Client: A tryptophan stands out on a loop at this site, near acidic residues and a helix carrying tyrosine and arginines. The target is a polymerase nucleotidyl transferase domain-containing protein from Chloroflexota, and the binder is an antibody Fv.

Target: MTALATETQLQALRERMRREQARAAKRAAEARAYLPEIVRILVARYGATRVVLFGSLARGDFDEDSDIDIAADNLAGVRLYRAMGELSRNAPCWVDLKPLDELPPAFCARVQDE

Starting design: VH: EVQLQQSGPELVQPGASVKISCKTSGYTSTNPHRHWVKQSHGKSLEWIGGIHLTSEWKSYKQSFKDKATLTVDKSSSTAYMELNSLTSEDSAVYYCATMQFDYWGQGTLVTVSA VL: DILLTQSPAILSVSPGERVSFSCRASQSIGMLVHWFQQRINGSPRLLIEYAIVLESGIPSRFSGSGSGTDFTLTINSVESEDIADYYCQQQKTKYSTFGSGTKLEIK

Computed backbone of the complex, before any changes:
């Protein structure tokens, strides 16, 4: 072998990478589809007035090992952890919930969910 | 009330595989995560991994990535765990549970023959 | 991984006594600790969520406390049906871990 076997190996690698990218895009879409429910729960049940998406889902590099990263106001103590558990119960993956004032303002400005 | 019903006990030979089922009754759409826990005799509980019944997203503890395979049957809301290449160290009771661990199956005893 | 250390391994008390179970985390986990009871031949049963929240149907003699790295489960007046193993669990991350357990014996 020389060029032909090398081309076959390169094509197989490219195809594997395309499949992995397609799966990651599907996972990101599934995660984003859950965001309205996250907002509804945090606002209606937990009194949040601002809900912010951050992390890999906000940046666009979400993969199958990623969590949904959310920040919200008016959450502290046990309420924060109860909200996180409720959000994760039905989400397609783990939801990491933080108090809004723990985030740098630059990250908060990238994505806004209501 | 939710119940997780697991398949019955297994007595198997070293090197074999076993597939354990975990079927939900009365609890279908609002808590779709199933987690698996190992308990060897006289030892603590060890988390193996988890799977989402509809999205099929999975996660594994690193030490179990080559030992366990998690799958689902979406139509019956049944989760499965397959354990491969069994040794005496795999003899244990295996539990399935919901994500908050508020509901547990009855356990499945797997005995790898001595 | 976050390690949970439970002590002591065995508690032996008389009926009616107050008993406390210790759980220590290798790093701060906020209040993301849960406590479980496991009777002989039984499945684990959730007692306490988020360090302090008593699960529905659990007797009020059970309580939990702590945050950060040190957590305590307390039974104010032990009854014979409380004979069991008790485990703490962390859910700070999706890679959950359990403590080694404490066995409660009644004299």
């Amino acid at each position: 072998m020389t060029a032909l076997a090398t081309e076959t190996q390169l094509q197989a690698l490219r195809e594997r990478m395309r499949r992995e990218q397609a799966r990651a895009a599907k996972r990101a879409a599934e995660a984003r589809a859950y965001l309205p429910e996250i907002v509804r729960i945090l606002v209606a049940r937990y009194g949040a007035t601002r809900v912010v998406l951050f992390g890999s889902l906000a940046r666009g590099d979400f993969d199958e090992d990623s969590d949904i990263d959310i920040a919200a106001d008016n959450l502290a103590g046990v309420r924060l952890y109860r909200a996180m558990g409720e959000l994760s119960r039905n989400a397609p993956c783990w939801v990491d919930l933080k108090p809004l004032d723990e985030l740098p303002p630059a990250f908060c400005a990238r994505v806004q969910d209501e | 009330e939710v119940q997780l019903q697991q398949s019955g006990p297994e007595l198997v030979q070293p090197g074999a595989s076993v597939k354990i089922s975990c079927k939900t009754s009365g609890y279908t759409s609002t808590n779709p995560h199933r987690h698996w826990v190992k308990q060897s005799h006289g030892k603590s509980l060890e988390w193996i991994g988890g799977i989402h019944l509809t999205s099929e997203w999975k996660s594994y503890k690193q030490s179990f990535k080559d030992k366990a395979t998690l799958t689902v049957d979406k139509s019956s809301s049944t989760a499965y765990m397959e354990l491969n290449s069994l040794t005496s160290e795999d003899s244990a009771v295996y539990y399935c549970a919901t994500m908050q661990f508020d509901y547990w199956g009855q356990g499945t005893l797997v005995t790898v023959s001595a | 991984d976050i390690l949970l250390t439970q002590s002591p391994a065995i508690l032996s008390v008389s009926p009616g006594e107050r008993v406390s179970f210790s759980c220590r985390a290798s790093q701060s986990i906020g209040m993301l600790v849960h406590w479980f009871q496991q009777r002989i031949n039984g499945s684990p049963r959730l007692l306490i969520e988020y360090a302090i929240v008593l699960e529905s149907g659990i007797p009020s003699r059970f309580s939990g406390s702590g945050s950060g790295t040190d957590f305590t489960l307390t039974i104010n007046s032990v009854e014979s049906e409380d004979i069991a193993d008790y485990y703490c669990q962390q859910q700070k991350t999706k890679y959950s871990t359990f403590g080694s357990g404490t066995k409660l014996e009644i004299k």

Consultant: That tryptophan is W94. I number each chain sequentially and mark antibody residues HC (heavy chain) or LC (light chain); unmarked residues are the target's. All structures and binding effects here are computed, not measured.

Client: What happens with HC S29D, HC S55G and LC T93L?

Consultant: This mutant scores below the starting design. All three positions are peripheral, grazing N90, P92 and W94 respectively, and the glycine loses even that touch. Elsewhere, LC K94 trades its salt bridge to D67 for one to D65 and loses a backbone hydrogen bond, as does HC H33. Those losses may outweigh a new salt bridge between HC E56 and K26.

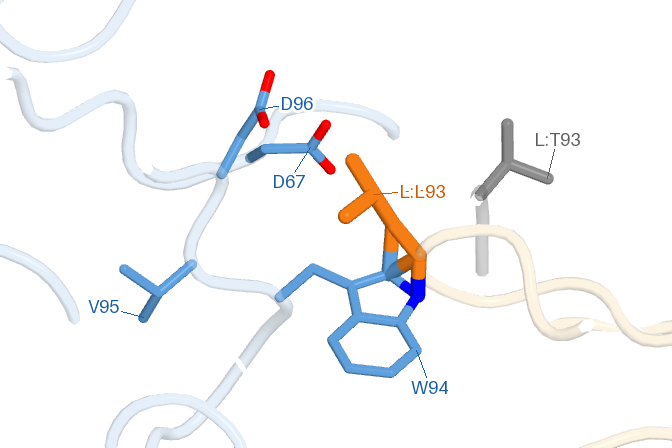
LC T93L near D67 and W94, with the old side chain gray, the new one orange and target residues blue. Here and below, any dashes link polar atoms that lie close in one sampled model; the text follows the consensus of the predictions, so the two can differ.

Client: And LC L32A, LC K92L and LC K94P?

Consultant: Predicted affinity holds about level. LC A32 still meets Y81, and LC L92 now reaches it too. LC P94 keeps the contact with W94 but gives up the lysine's salt bridge to D67 and hydrogen bond to the D65 backbone. Either those bonds matter little or the new packing compensates. The start remains the working design.

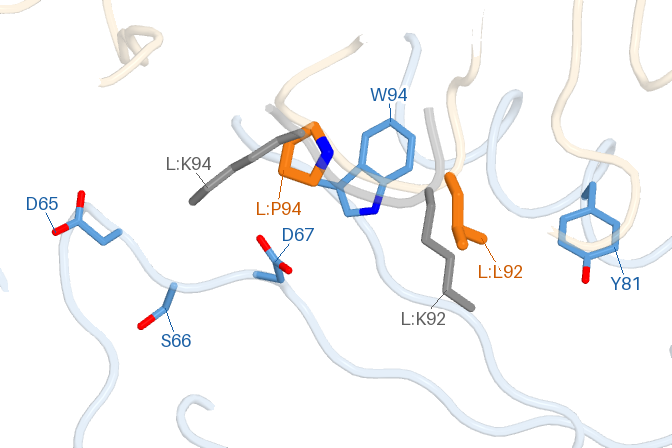
LC K94P and LC K92L with D65, D67, Y81 and W94.

Client: How about HC P32W, HC W57Q and LC Y50Q?

Consultant: The calculation strongly disfavors them, and yields no reliable binding position. HC W57 ordinarily lies against R27, E30, F62, P92 and C93, while LC Y50 covers Y81 and R82. Glutamine replaces neither ring's broad surface, and tryptophan may crowd the spot where HC P32 meets N90. Any of these could be responsible.

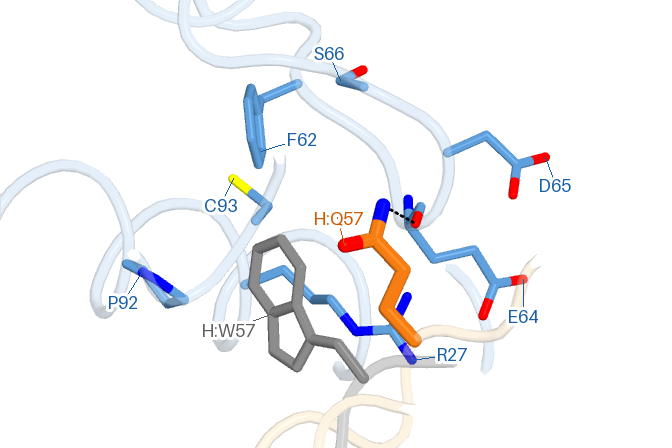
HC W57Q among R27, F62, P92 and C93.

Client: What do HC Q100G and LC G30K do?

Consultant: Predicted affinity rises, making this the working design. Glycine gives up the hydrogen bond from HC Q100 to R89, but that arginine now rests against HC M99 and forms a salt bridge with LC E49. Removing the side chain may let it settle there. Meanwhile LC K30 packs against Y81, which glycine only brushed. Either mutation could supply the gain.

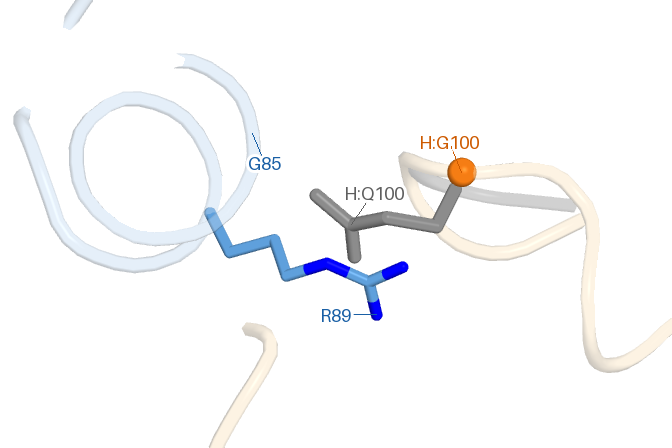
HC Q100G beside G85 and R89.

Client: What about LC M31L, LC I52T and LC K92L?

Consultant: This mutant scores above the working design and replaces it. In CDR-L1, LC L31 keeps methionine's contacts with V78 and Y81 and adds G77, so a branched hydrophobic side chain may fit this patch better. LC T52 eases away from V78, and position LC 92 only skims W94 before and after. The credit cannot be divided among them.

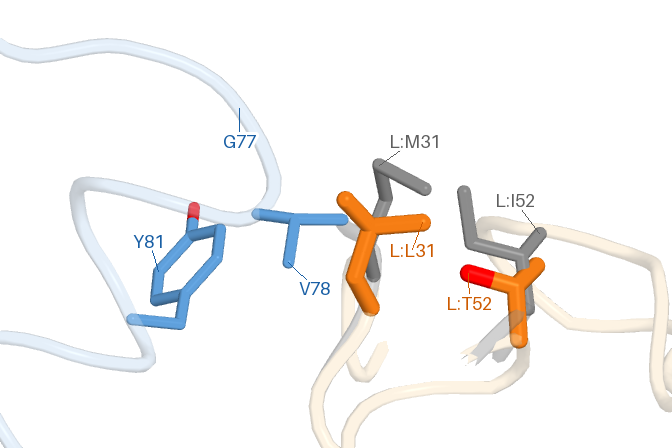
LC M31L and LC I52T near G77, V78 and Y81.

Client: Suppose we take LC L32F, LC Y50F and LC L92I?

Consultant: Predicted affinity falls sharply. Yet LC F32 meets Y81 and M84 as leucine does, LC F50 retains Y81 and R82, and LC I92 still just brushes W94. The contacts do not explain the drop. Extra bulk at LC 32 or the missing hydroxyl at LC 50 are only possibilities.

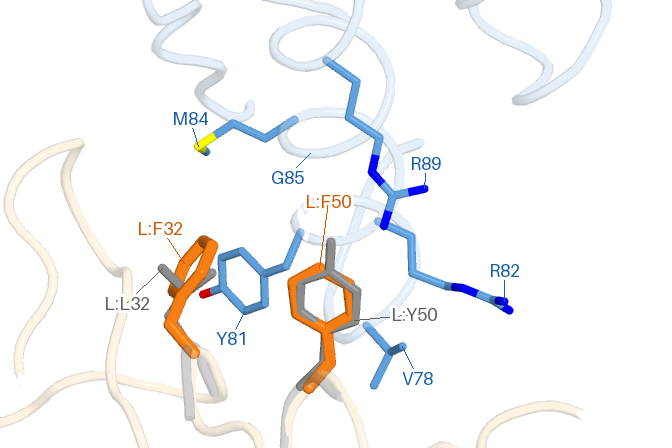
LC Y50F and LC L32F around Y81, R82 and M84.

Client: And HC G100Y, LC Y50W and LC K94Y?

Consultant: These score far below the working design, with no dependable model of the complex. Large rings replace the glycine beside R89, the tyrosine on Y81 and R82, and the lysine paired with D67. Crowding is plausible, but there are no trustworthy new contacts to check.

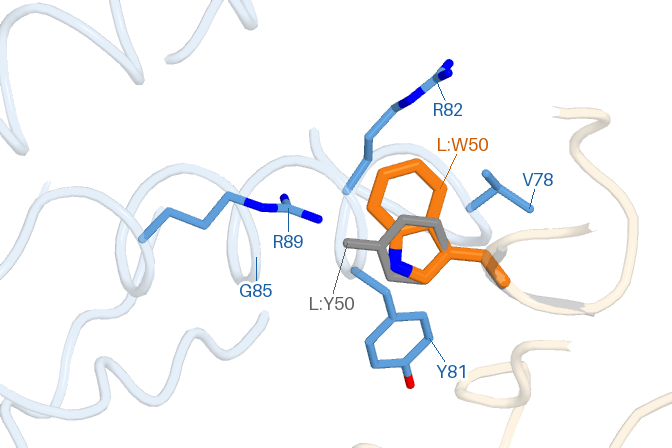
LC Y50W laid onto the earlier design's pose, near V78, Y81 and R82.

Client: How do LC L32V, LC Q91L and LC K94R fare?

Consultant: The calculation has no real preference, so the working design stays. Arginine preserves lysine's positive charge, its salt bridge to D67, its hydrogen bond to the D65 backbone and its contact with W94. The shorter LC V32 keeps Y81 but loses M84, and LC L91 draws back from W94, with no evident net cost.

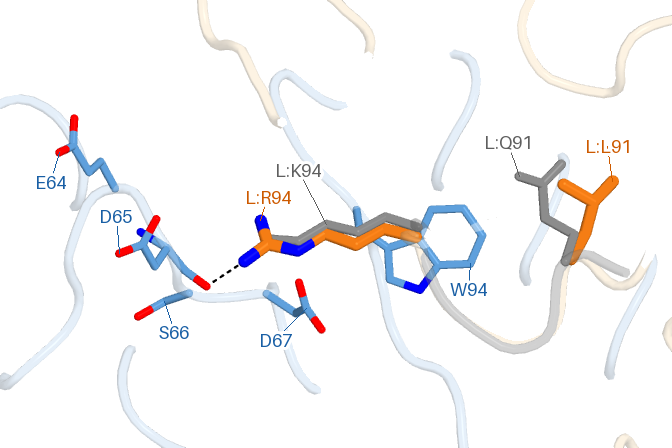
LC K94R and LC Q91L near D65, D67 and W94.

Client: What comes of HC T30G, HC N31D and LC Y50I?

Consultant: They are favored by the calculation and enter the working design. LC I50 keeps Y81 and R82 and adds V78, a natural hydrophobic partner. HC D31 lies against R89 as asparagine did; its negative charge may help, although no salt bridge appears. HC G30 drops a faint touch on N90. The mutant gains despite losing the salt bridge from LC E49 to R89, and no single mutation is isolated.

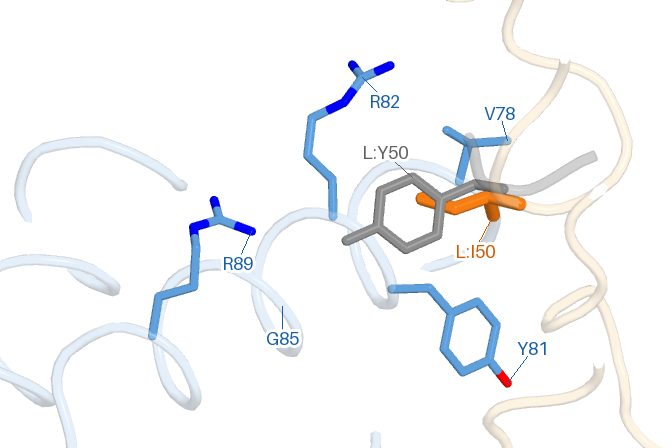
LC Y50I beside V78, Y81 and R82.

Client: What about HC H52K, LC K30D and LC L31V?

Consultant: Predicted affinity drops steeply, and the antibody shifts. HC K52 keeps histidine's contact with P92 and gains C93 and a hydrogen bond to the S88 backbone, but HC H33 loses its own bond there. LC D30 leaves Y81 to bond with the G77 backbone, while LC V31 retains only G77. The new hydrogen bonds apparently cannot repay the lost packing on V78 and Y81.

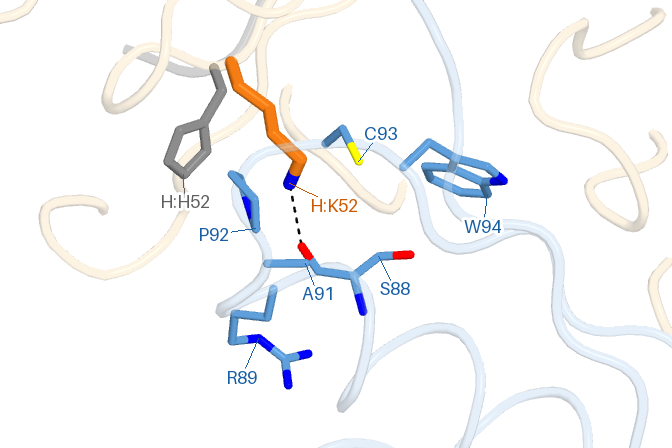
HC H52K near S88, P92 and C93, with the old binder laid onto the new pose.

Client: And HC S55Y with HC W57E?

Consultant: The pair scores below the working design. HC E57 forms a salt bridge with R27 and keeps P92 and C93, but loses tryptophan's contacts with A31 and F62 and its hydrogen bond to E30. HC Y55 packs on E30 and P92, where serine hardly reached. I infer that neither addition replaces the broad indole ring.

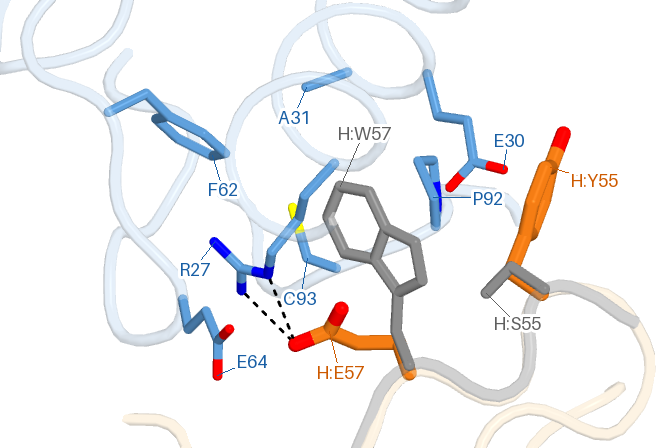
HC W57E and HC S55Y near R27, E30, F62 and P92.

Client: What is the effect of HC H52I and LC I50E?

Consultant: They are heavily disfavored by the calculation, and the antibody docks differently. HC I52 meets C93 and W94 instead of P92. LC E50 leaves V78, Y81 and R82 for L80 and ends up near E102, where like charges would repel. A carboxylate probably suits the original hydrophobic patch poorly, though either mutation could drive the move.

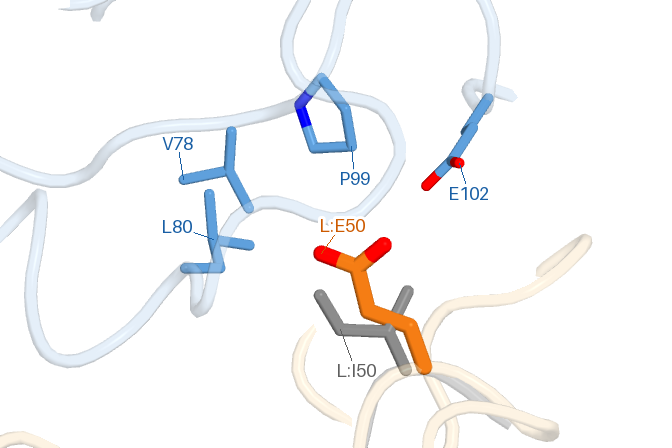
LC I50E near L80 and E102, with the old binder laid onto the new pose.

Client: How about HC D31F, LC I50L and LC L92Y?

Consultant: Predicted affinity falls. HC F31 loses the aspartate's contact with R89, and LC L50 holds Y81 and R82 but misses V78, suggesting that shape matters even between isomers. LC Y92 stays at the fringe of W94, so the first two are likelier causes.

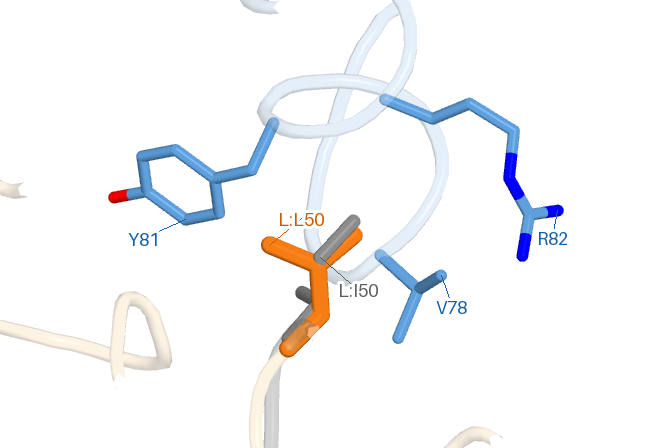
LC I50L with V78, Y81 and R82.

Client: And HC S55A with LC L92F?

Consultant: This mutant scores about even with the working design, which is retained. HC A55 grazes P92, as serine does, and also Y34. LC F92 makes no more of W94 than leucine. Both sit at the rim, which probably explains the tolerance.

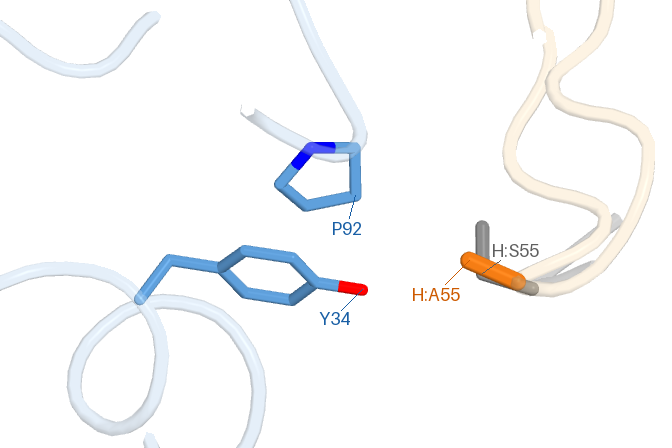
HC S55A near Y34 and P92.

Client: What do HC M99S, LC K30N and LC I50Y give?

Consultant: The calculation disfavors them. Serine is too short to keep methionine's packing on S88 and R89 from CDR-H3. LC N30 stays on Y81 and adds a hydrogen bond to it, while LC Y50 meets the same residues as isoleucine. Losing the methionine is the most visible cost, though not a proven cause.

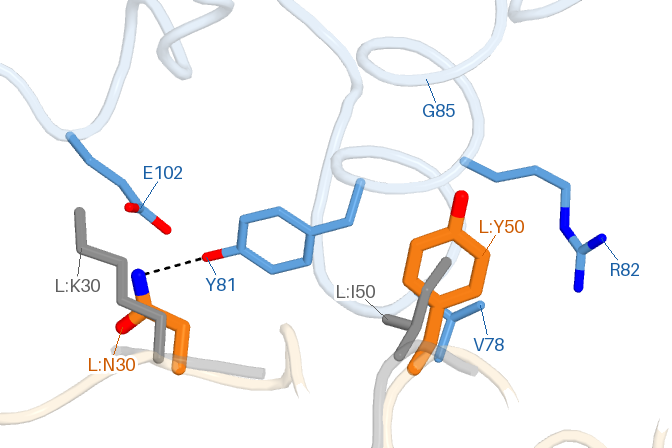
LC I50Y and LC K30N around V78, Y81 and R82.

Client: Which design comes out best overall?

Consultant: The one carrying HC T30G, N31D and Q100G with LC G30K, M31L, Y50I, I52T and K92L. It scores far above the start, with a confidently modelled interface.

Final design: VH: EVQLQQSGPELVQPGASVKISCKTSGYTSGDPHRHWVKQSHGKSLEWIGGIHLTSEWKSYKQSFKDKATLTVDKSSSTAYMELNSLTSEDSAVYYCATMGFDYWGQGTLVTVSA VL: DILLTQSPAILSVSPGERVSFSCRASQSIKLLVHWFQQRINGSPRLLIEIATVLESGIPSRFSGSGSGTDFTLTINSVESEDIADYYCQQQLTKYSTFGSGTKLEIK

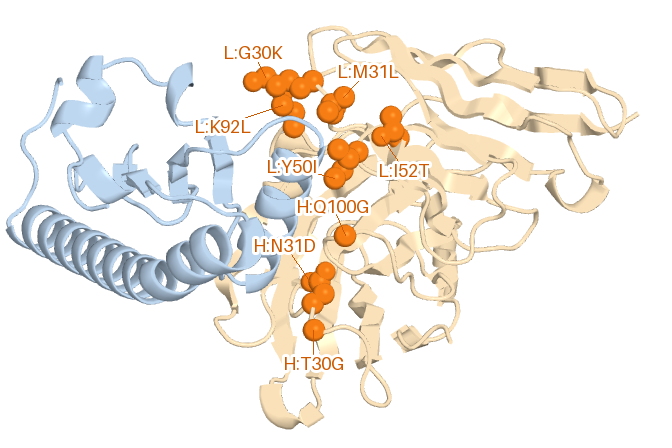
The final complex, with the target pale blue, the binder pale orange and side chains that differ from the start as orange spheres.

Client: So what does this target want from a binder?

Consultant: The predictions favor close packing on both sides of the site. On one side, tryptophan at HC 57 spans R27, E30, A31, F62, P92 and C93, with histidines at HC 33 and HC 52 against P92 and the former bonding to the S88 and A91 backbone. On the other, leucine at LC 31 and isoleucine at LC 50 cover V78 and Y81, helped by LC L32 and LC K30. Between them, R89 appears to suit methionine at HC 99, aspartate at HC 31 and the room left by glycine at HC 100. Lysine or arginine at LC 94 pairs with D67 beside W94, though that charge may be dispensable.

Since the mutations come in groups, the cautions are inferences. Avoid replacing HC W57 or HC H52, shortening HC M99, putting acids against the V78 and Y81 patch, or adding several bulky rings within the interface. New polar bonds are not predicted to pay when they cost established packing.